Antibody Fv design against a Rhodococcus MarR-family regulator

The starting design was an antibody Fv modelled against a MarR-family transcriptional regulator from Rhodococcus, lying across a helix, the neighbouring strands and the loop between them. Every effect on binding described here came from a computed interface score on computed structures, not from an experiment.

Target sequence: MTDSEAAHVWREMRALMLEKHDTRRAVAEATGMSFLRAKLLTKLLAADRTVTELADILASDAPYVSLNIRELEKRELVIRTEDPDDRRRRIIGLTDAGRRLAEKARAIADAPPPDFTTVSAHDLAQLRRILQLP

Starting design: VH: QVQLVQSGAEVKKPGASVKVSCKASGYTFTDFTMHWVRQAPGQGLEWMGRITKNDGSTKYAPRLQDRVTMTRDTSTSTVYMELSSLRSEDTAVYYCARSHSFSLNYWGQGTTVTVSS VL: DVVMTQSPLSLPVTLGQPASISCKSSQSLLDDDGDLQLNWFQQRPGQSPRRLIYEGSDRTSGVPDRFSGSGSGTDFTLKISRVEAEDVGVYYCMQSLQAPYTFGQGTRLEIK

Predicted structure:
Amino acid sequence: MTDSEAAHVWREMRALMLEKHDTRRAVAEATGMSFLRAKLLTKLLAADRTVTELADILASDAPYVSLNIRELEKRELVIRTEDPDDRRRRIIGLTDAGRRLAEKARAIADAPPPDFTTVSAHDLAQLRRILQLP
Amino acid sequence: QVQLVQSGAEVKKPGASVKVSCKASGYTFTDFTMHWVRQAPGQGLEWMGRITKNDGSTKYAPRLQDRVTMTRDTSTSTVYMELSSLRSEDTAVYYCARSHSFSLNYWGQGTTVTVSS
Amino acid sequence: DVVMTQSPLSLPVTLGQPASISCKSSQSLLDDDGDLQLNWFQQRPGQSPRRLIYEGSDRTSGVPDRFSGSGSGTDFTLKISRVEAEDVGVYYCMQSLQAPYTFGQGTRLEIK
């Protein structure tokens, strides 16, 4: 039977993350931008990156990422600089304002659903073990 | 409200040096690159160089490379441009300008430097 | 160095009429991200330059929509749809593709 207890649990986990507690709308509302743009900001928290690197990280195409980076730059949330070794290559980094918005977006995305707040420490430890989480 | 406030006018003799300051406010100083552009009387604009936001590294126009030095003090949000071995043709208004999208979107009020014997 | 050539150098215009300023670069101003590194500035008498247009056609916030930039590759145009008295001044194009950044010679716009 393909609709086993495992399949049911998996289906309900997807619903929890994507339907019942979909943080993407909350991120967009809190940051005043599309979820993609907010996600681009969050990927810049760890390092400055090129458009190609961001496209790879987001599994998106480079022209679409470039368009969104241009909009973020208009809002002074990111800035592009020359690569010192390749004058035509552009490196994208956060401004101070962009970092604050990226941190806000990440905090919302990392906030667990209310149902998680009632789970005991013992059960959370079991979930980590079962799912092999670090 | 971004503001770039430059030091006052200078009168110098040939062979001297001048150091012009540009104090930035209204934004995080280390987020944006600062440029210097000058304009001789009745003439067009000449880019002199820039000091980068990240590490303060500089790039200068080749014509001025031997005589210009740009520095910054991040604790006071101030950029400095020093031009040495002044000649009469260095008489100009000197502007600092902040870049955005590789363009110069905010400009200081200008500092007049007059080089005369 | 990239050479920027403006024409005309002097542009007398009747109030309320359109104006057009040409700028040509010695090489393409398209960067690796597909952005056009061409900028337009206005310098009113006795004032610092003010950015009007960046990336070829993007208008700076607060610049009236009677100003528009267009062009591709090496040929660029700034248009003023209806010239007003406050538009008197000198207009410069500038390439920002590579250092040293270079300006056109300037176009002096006057009301005749």
């Amino acid at each position: 039977m393909t609709d086993s207890e495992a399949a049911h649990v998996w289906r309900e986990m997807r619903a929890l993350m994507l339907e019942k507690h979909d943080t993407r709308r909350a991120v967009a509302e809190a940051t005043g931008m599309s979820f993609l743009r907010a996600k681009l900001l969050t990927k810049l928290l760890a390092a400055d990156r090129t458009v190609t690197e961001l496209a790879d990280i987001l599994a998106s195409d480079a022209p679409y990422v470039s368009l969104n980076i241009r909009e973020l730059e208009k809002r002074e949330l990111v800035i592009r600089t020359e690569d010192p070794d390749d004058r035509r290559r552009r490196i994208i980094g956060l401004t101070d304002a962009g970092r604050r918005l990226a941190e806000k977006a990440r905090a919302i995305a990392d906030a667990p659903p209310p149902d998680f707040t009632t789970v005991s420490a013992h059960d959370l430890a079991q979930l980590r073990r079962i799912l092999q989480l670090p | 409200q971004v503001q770039l406030v430059q030091s006052g006018a200078e009168v110098k003799k040939p062979g001297a040096s001048v150091k012009v300051s540009c104090k930035a406010s209204g934004y995080t100083f280390t987020d944006f690159t600062m440029h210097w552009v000058r304009q001789a009387p009745g003439q067009g604009l000449e880019w002199m160089g820039r000091i980068t936001k990240n590490d303060g590294s500089t790039k200068y126009a080749p014509r001025l490379q031997d005589r210009v030095t740009m520095t910054r003090d991040t604790s006071t949000s101030t950029v400095y441009m020093e031009l040495s071995s002044l000649r009469s043709e260095d008489t100009a208004v000197y502007y600092c300008a902040r870049s955005h999208s590789f363009s110069l979107n905010y400009w200081g009020q200008g500092t007049t430097v007059t080089v005369s014997s | 160095d990239v050479v920027m050539t403006q024409s005309p150098l002097s542009l007398p215009v009747t109030l309320g009429q359109p104006a057009s300023i040409s700028c040509k670069s010695s090489q393409s101003l398209l960067d690796d991200d597909g952005d056009l590194q061409l900028n337009w500035f206005q310098q009113r008498p006795g004032q610092s330059p003010r950015r009007l247009i960046y990336e070829g056609s993007d208008r700076t916030s607060g610049v009236p929509d009677r100003f528009s930039g267009s062009g591709s590759g090496t040929d660029f145009t700034l248009k003023i749809s209806r010239v007003e008295a406050e538009d008197v001044g000198v207009y410069y194009c500038m390439q920002s593709l590579q250092a040293p950044y270079t300006f056109g010679q300037g176009t002096r716009l006057e009301i005749k």

Residues are numbered sequentially along each chain, not by an antibody scheme. The light chain presented acids to a basic surface: its Asp31, Asp33, Asp35, Glu55 and Asp58 formed a network of salt bridges with target Arg70, Lys74, Arg80 and Arg90. Heavy-chain Arg50 and Arg98 paired with target Glu82 and Glu76, respectively, and heavy-chain Phe102 rested against target Arg80, Thr81 and Arg90. Each step was made on the baseline, the best design up to that point.

Step 1 combined heavy-chain F32A and S101R with light-chain D33N, and was predicted to bind much more weakly. Heavy-chain Phe32 had covered target Glu76 and Ile79, the heavy-chain Ser101 backbone had hydrogen-bonded to target Glu73, and light-chain Asp33 had paired with target Arg80. Losing a ring and a charge may have mattered, but the variant could not be placed reliably.

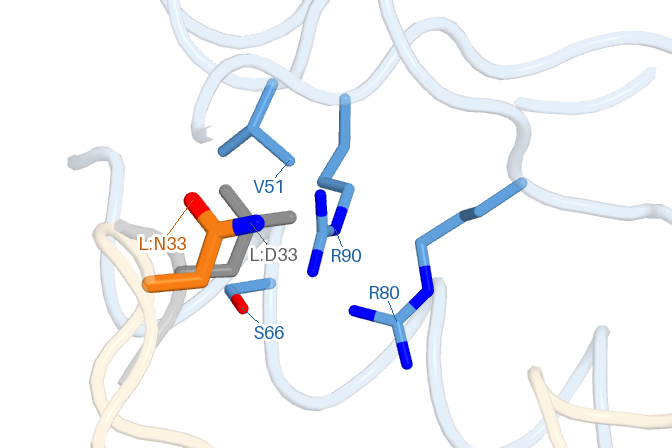
Light-chain D33N is laid onto the earlier pose, with the old side chain gray, the new one orange, and target Val51, Ser66, Arg80 and Arg90 blue. In every panel, a dashed line is a polar contact in that particular model; only those that persist from model to model count as bonds in the text.

In step 2, heavy-chain D31S and H100F were far inferior by the score. Asp31 in CDR-H1 had lain against target Thr95 and Asp96, bonding to the latter's backbone, while His100 in CDR-H3 had bonded to the backbone of target Glu73. A phenylalanine side chain cannot make that bond, though the new contacts were too uncertain to confirm a cause.

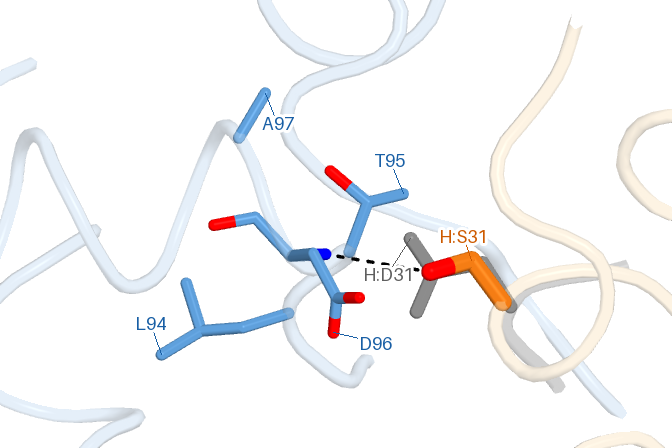
Heavy-chain D31S is shown with target Leu94, Thr95, Asp96 and Ala97.

Step 3, heavy-chain D31I with light-chain D31R, was predicted to be very harmful. It removed the acids that had engaged the target's Asp96 backbone and Arg90 side chain. No dependable pose emerged, so repulsion between the new arginine and target Arg90 is only an inference.

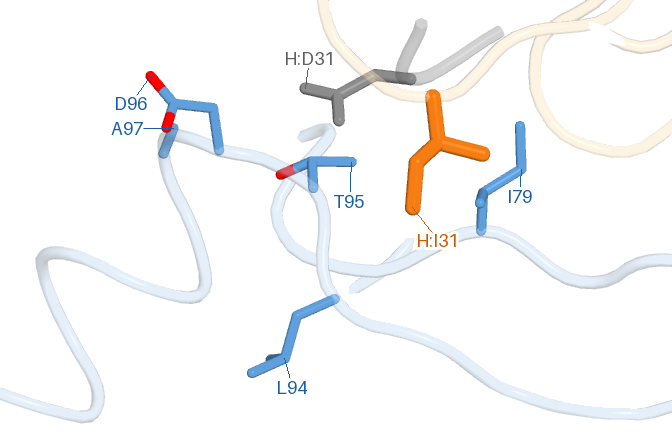
Heavy-chain D31I is laid onto the earlier pose beside target Ile79 and Leu94 to Ala97.

Heavy-chain R98H and F102Y with light-chain Q37A, in step 4, were predicted to bind more weakly. Histidine is shorter than arginine and mostly neutral, so it probably could not keep the salt bridge to target Glu76. The other substitutions altered the ring against target Arg80 and a glutamine that had only grazed target Arg90, but the new arrangement was unresolved.

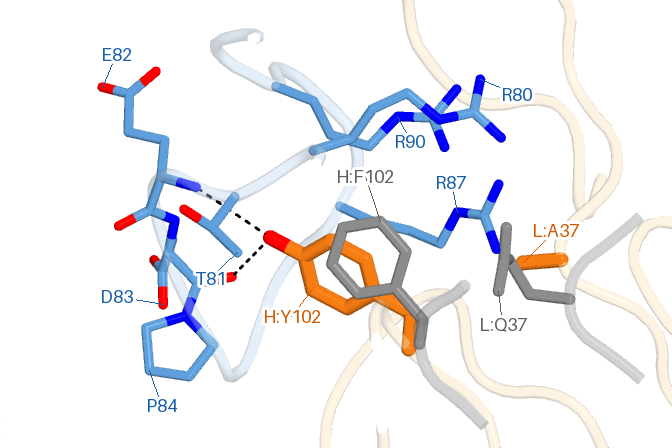
Heavy-chain F102Y and light-chain Q37A appear with target Arg80 to Pro84, Arg87 and Arg90.

Step 5 paired heavy-chain F102Y with light-chain Q98Y and was far inferior by the score. It added a hydroxyl to the packed CDR-H3 ring and put a bulky residue where glutamine had brushed target Arg87. With no trustworthy pose, neither tyrosine could be singled out, and the starting design remained the baseline.

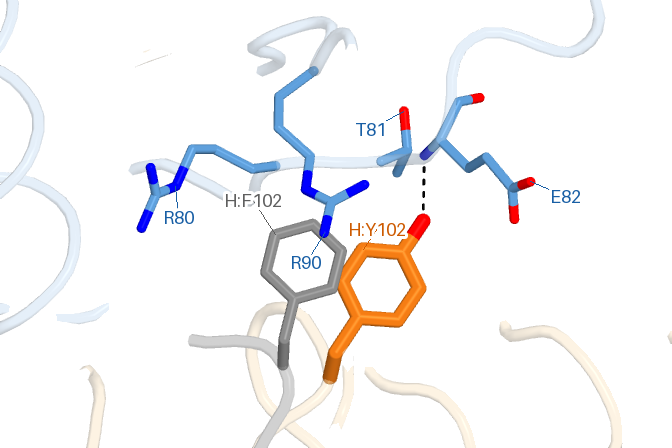
Heavy-chain F102Y is shown with target Arg80, Thr81, Glu82 and Arg90.

Step 6 introduced light-chain L97I and Q98E, and the variant was predicted to bind more tightly. Both CDR-L3 positions had scarcely reached the target. Now Ile97 lay against target Arg88 and Glu98 formed a salt bridge with target Arg87, plausibly a better match to this arginine-rich loop. Although light-chain salt bridges to target Arg80 and Lys74 were lost, both substitutions were carried forward.

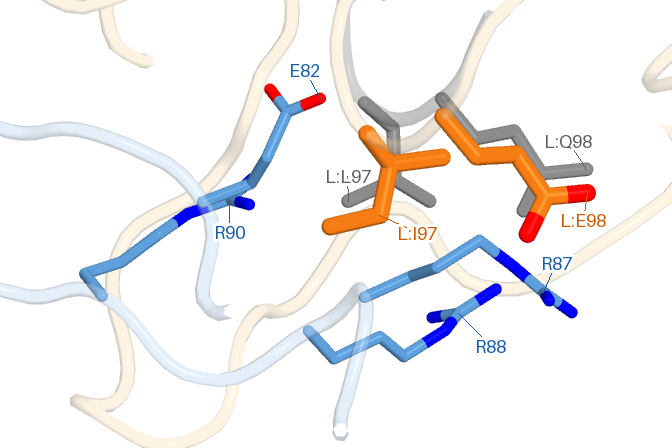
Light-chain L97I and Q98E appear with target Glu82, Arg87, Arg88 and Arg90.

In step 7, light-chain D35L and I97L were predicted to be harmless but brought no gain, and were not kept. Leu35 replaced salt bridges to target Arg70 and Arg80 with packing, while Leu97 stayed against target Arg88 and added a backbone hydrogen bond to target Arg90. Other light-chain acids rearranged their salt bridges, perhaps compensating for the missing charge.

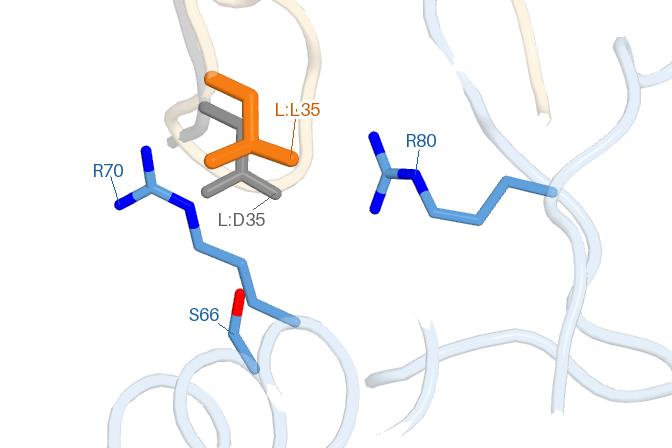
Light-chain D35L is shown with target Ser66, Arg70 and Arg80.

Step 8, light-chain D35L with A99F, was superior by the score and became the baseline. Leu35 again gave up its salt bridges, this time resting on target Arg70 alone. Phe99 reached target Glu82, whereas alanine had made no steady contact. That added surface is a likely source of the gain, though A99F was not tested alone.

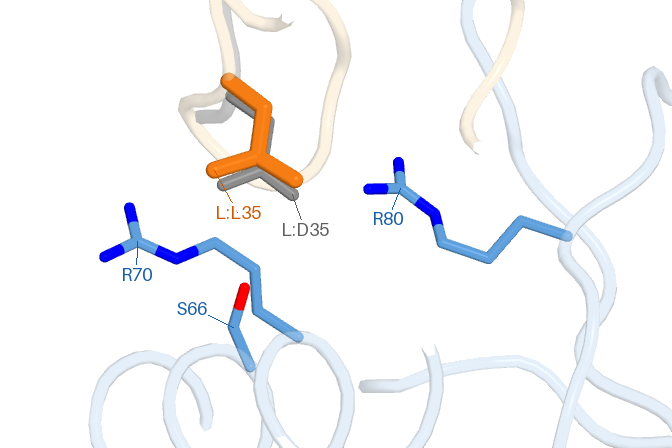
Light-chain D35L is drawn beside target Ser66, Arg70 and Arg80.

Step 9 made heavy-chain K53R with light-chain D58T and S96N, a set predicted to bind much more weakly. Heavy-chain Arg53 kept lysine's contact with target Ile79 and added a hydrogen bond to the target Leu94 backbone. Light-chain position 96 stayed marginal, but Thr58 lost the salt bridges to target Arg70 and Lys74, which may explain the decline. CDR-L1 also lost contacts along target Arg88 to Arg90.

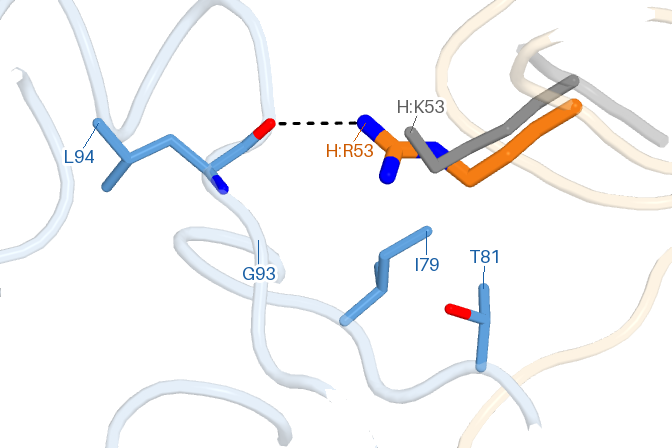
Heavy-chain K53R appears with target Ile79, Thr81, Gly93 and Leu94.

For step 10, heavy-chain S101R with light-chain Q27S and L35Y was predicted to be harmful. Heavy-chain Arg101 exchanged serine's hydrogen bonds to target Glu73 for a salt bridge, but brought positive charge near target Arg70. Light-chain Ser27 lost a hydrogen bond to target Arg88. These costs may have outweighed the new contacts of light-chain Tyr35 with target Ser66 and Arg80.

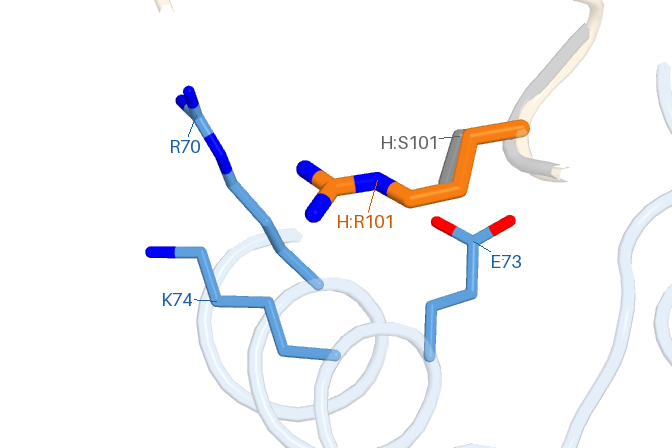
Heavy-chain S101R is shown with target Arg70, Glu73 and Lys74.

Step 11 brought together heavy-chain R98G and S101T and light-chain D32G, and was far inferior by the score. The original residues had, respectively, paired with target Glu76, hydrogen-bonded to target Glu73, and lain along target Arg88 and Arg89. The glycines removed side chains and may have loosened both loops, but the modelled placement was too doubtful to tell.

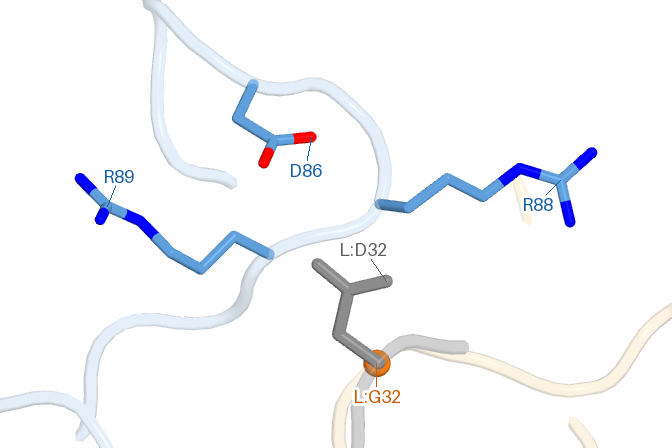
Light-chain D32G appears with target Asp86, Arg88 and Arg89.

Light-chain L30V and D58E, in step 12, were predicted to be about neutral, and the baseline stood. Val30 preserved a backbone hydrogen bond to target Arg88, and Glu58 preserved the salt bridges to target Arg70 and Lys74. Set beside step 9, this suggested that charge mattered more than length at light-chain position 58.

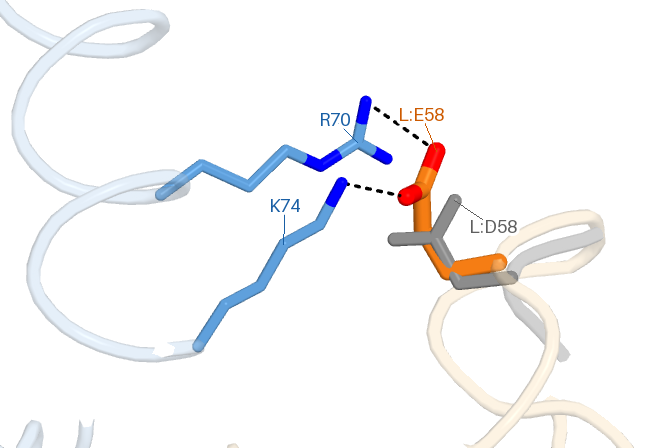
Light-chain D58E is shown with target Arg70 and Lys74.

Step 13 applied light-chain I97L, E98Q and F99A, restoring the original CDR-L3, and was predicted to bind more weakly. The packing against target Arg88 and Glu82 and the salt bridge to target Arg87 fell away, as did CDR-L1 hydrogen bonds to target Arg88. This supported the baseline's CDR-L3 residues as a group.

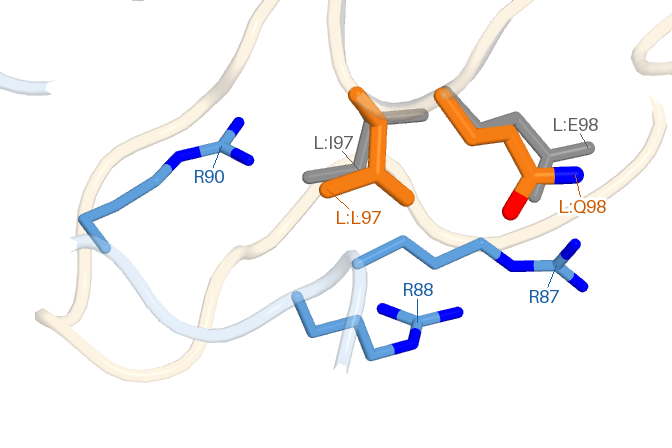
Light-chain I97L and E98Q appear with target Arg87, Arg88 and Arg90.

In step 14, heavy-chain F32Y and F102E were inferior by the score. Tyr32 traded packing against target Glu76 and Ile79 for a hydrogen bond to that glutamate. Glu102 paired with target Arg90 but abandoned target Arg80, Thr81 and Glu82, and light-chain Asp31 lost its own bridge to Arg90. The new polar contacts apparently did not repay the lost aromatic packing.

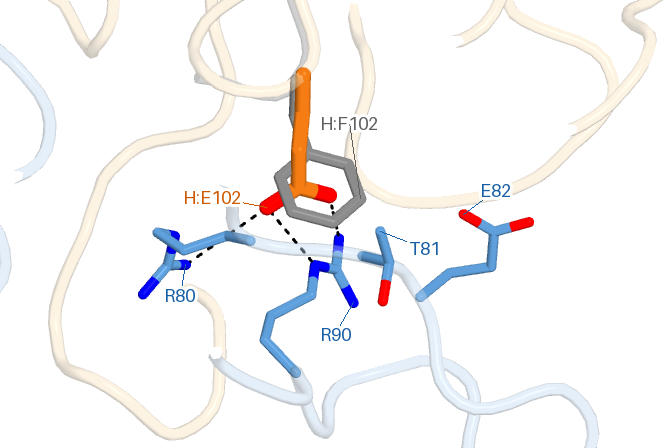
Heavy-chain F102E is shown with target Arg80, Thr81, Glu82 and Arg90.

Step 15 combined heavy-chain K53R with light-chain L30V and Q37S, was predicted to be helpful, and became the baseline. Heavy-chain Arg53 again reached the target Leu94 backbone, and light-chain Val30 kept its backbone bond to target Arg88. Light-chain Ser37 hydrogen-bonded to target Arg90, which glutamine had hardly touched. Either new bond could have contributed, and K53R now looked an unlikely cause of the decline in step 9.

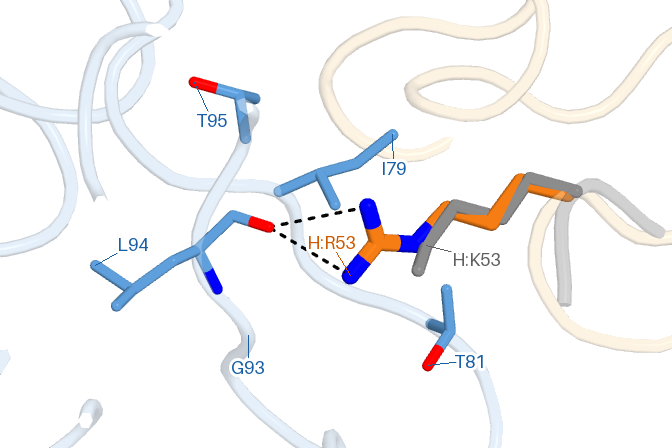
Heavy-chain K53R is drawn with target Ile79, Thr81, Gly93, Leu94 and Thr95.

Heavy-chain R98K with light-chain D31L and E55D made up step 16, which was predicted to bind more weakly. Heavy-chain Lys98 still paired with target Glu76. Light-chain Leu31 offered only packing where aspartate had bridged to target Arg80 and Arg90, and the shorter light-chain Asp55 held target Arg80 but lost Arg70. The thinner charge network was the likeliest cause.

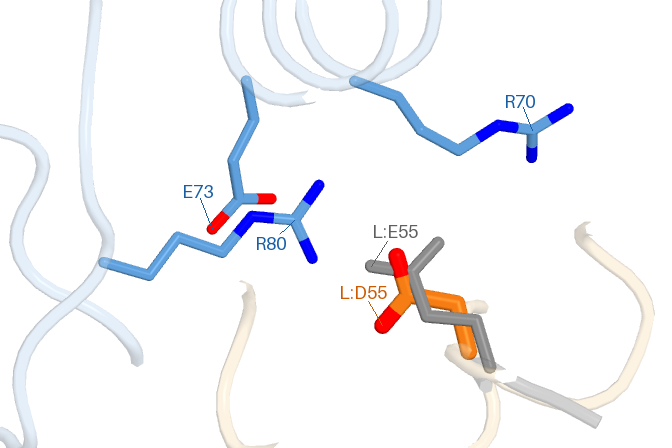
Light-chain E55D appears with target Arg70, Glu73 and Arg80.

Step 17, light-chain D33K and F99V, was predicted to be very harmful. The pose shifted: Lys33 met target Arg90 instead of Val51, and Val99 met target Pro84 instead of Glu82. Heavy-chain Arg50 also lost its salt bridge to target Glu82. A positive charge facing a basic surface, the missing ring, or both may have displaced the antibody.

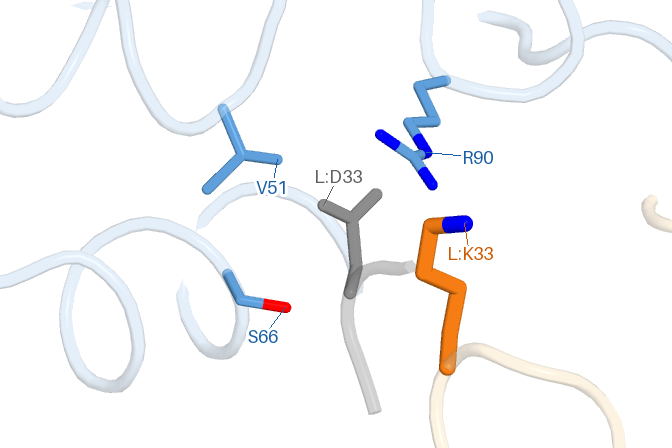
Light-chain D33K is shown with target Val51, Ser66 and Arg90.

The best design was that of step 15, carrying heavy-chain K53R and light-chain L30V, D35L, Q37S, L97I, Q98E and A99F. It was predicted to bind much more tightly than the start, with moderate confidence in the modelled interface.

Final design: VH: QVQLVQSGAEVKKPGASVKVSCKASGYTFTDFTMHWVRQAPGQGLEWMGRITRNDGSTKYAPRLQDRVTMTRDTSTSTVYMELSSLRSEDTAVYYCARSHSFSLNYWGQGTTVTVSS VL: DVVMTQSPLSLPVTLGQPASISCKSSQSLVDDDGLLSLNWFQQRPGQSPRRLIYEGSDRTSGVPDRFSGSGSGTDFTLKISRVEAEDVGVYYCMQSIEFPYTFGQGTRLEIK

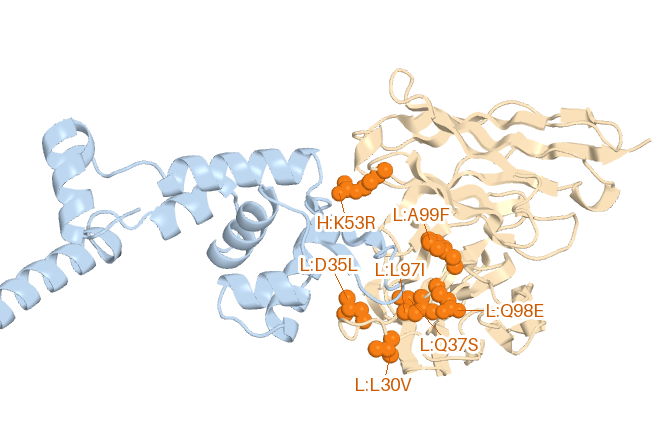
The whole final complex is shown with the target pale blue, the binder pale orange, and side chains that differ from the start as orange spheres.

The predictions favored an acidic light-chain face against target Arg70, Lys74, Arg80 and Arg90, built from Asp31, Glu55 and either acid at position 58. Light-chain position 35 tolerated leucine, and serine at 37 supplied a hydrogen bond. In CDR-L3 they favored Ile97, Glu98 and Phe99 together, with packing against target Arg88 and Glu82, although the Glu98 salt bridge was not among the final contacts. On the heavy chain they favored phenylalanines at 32 and 102, positive charges at 50 and 98 facing target Glu82 and Glu76, and hydrogen bonding from Asp31, Arg53, His100 and Ser101.

The predictions disfavored positive charge at light-chain 31 or 33 or heavy-chain 101, glycine in place of contacting loop residues, and loss of the packed aromatic rings. Because every step changed several residues, these preferences are firmer for the combinations than for any single substitution.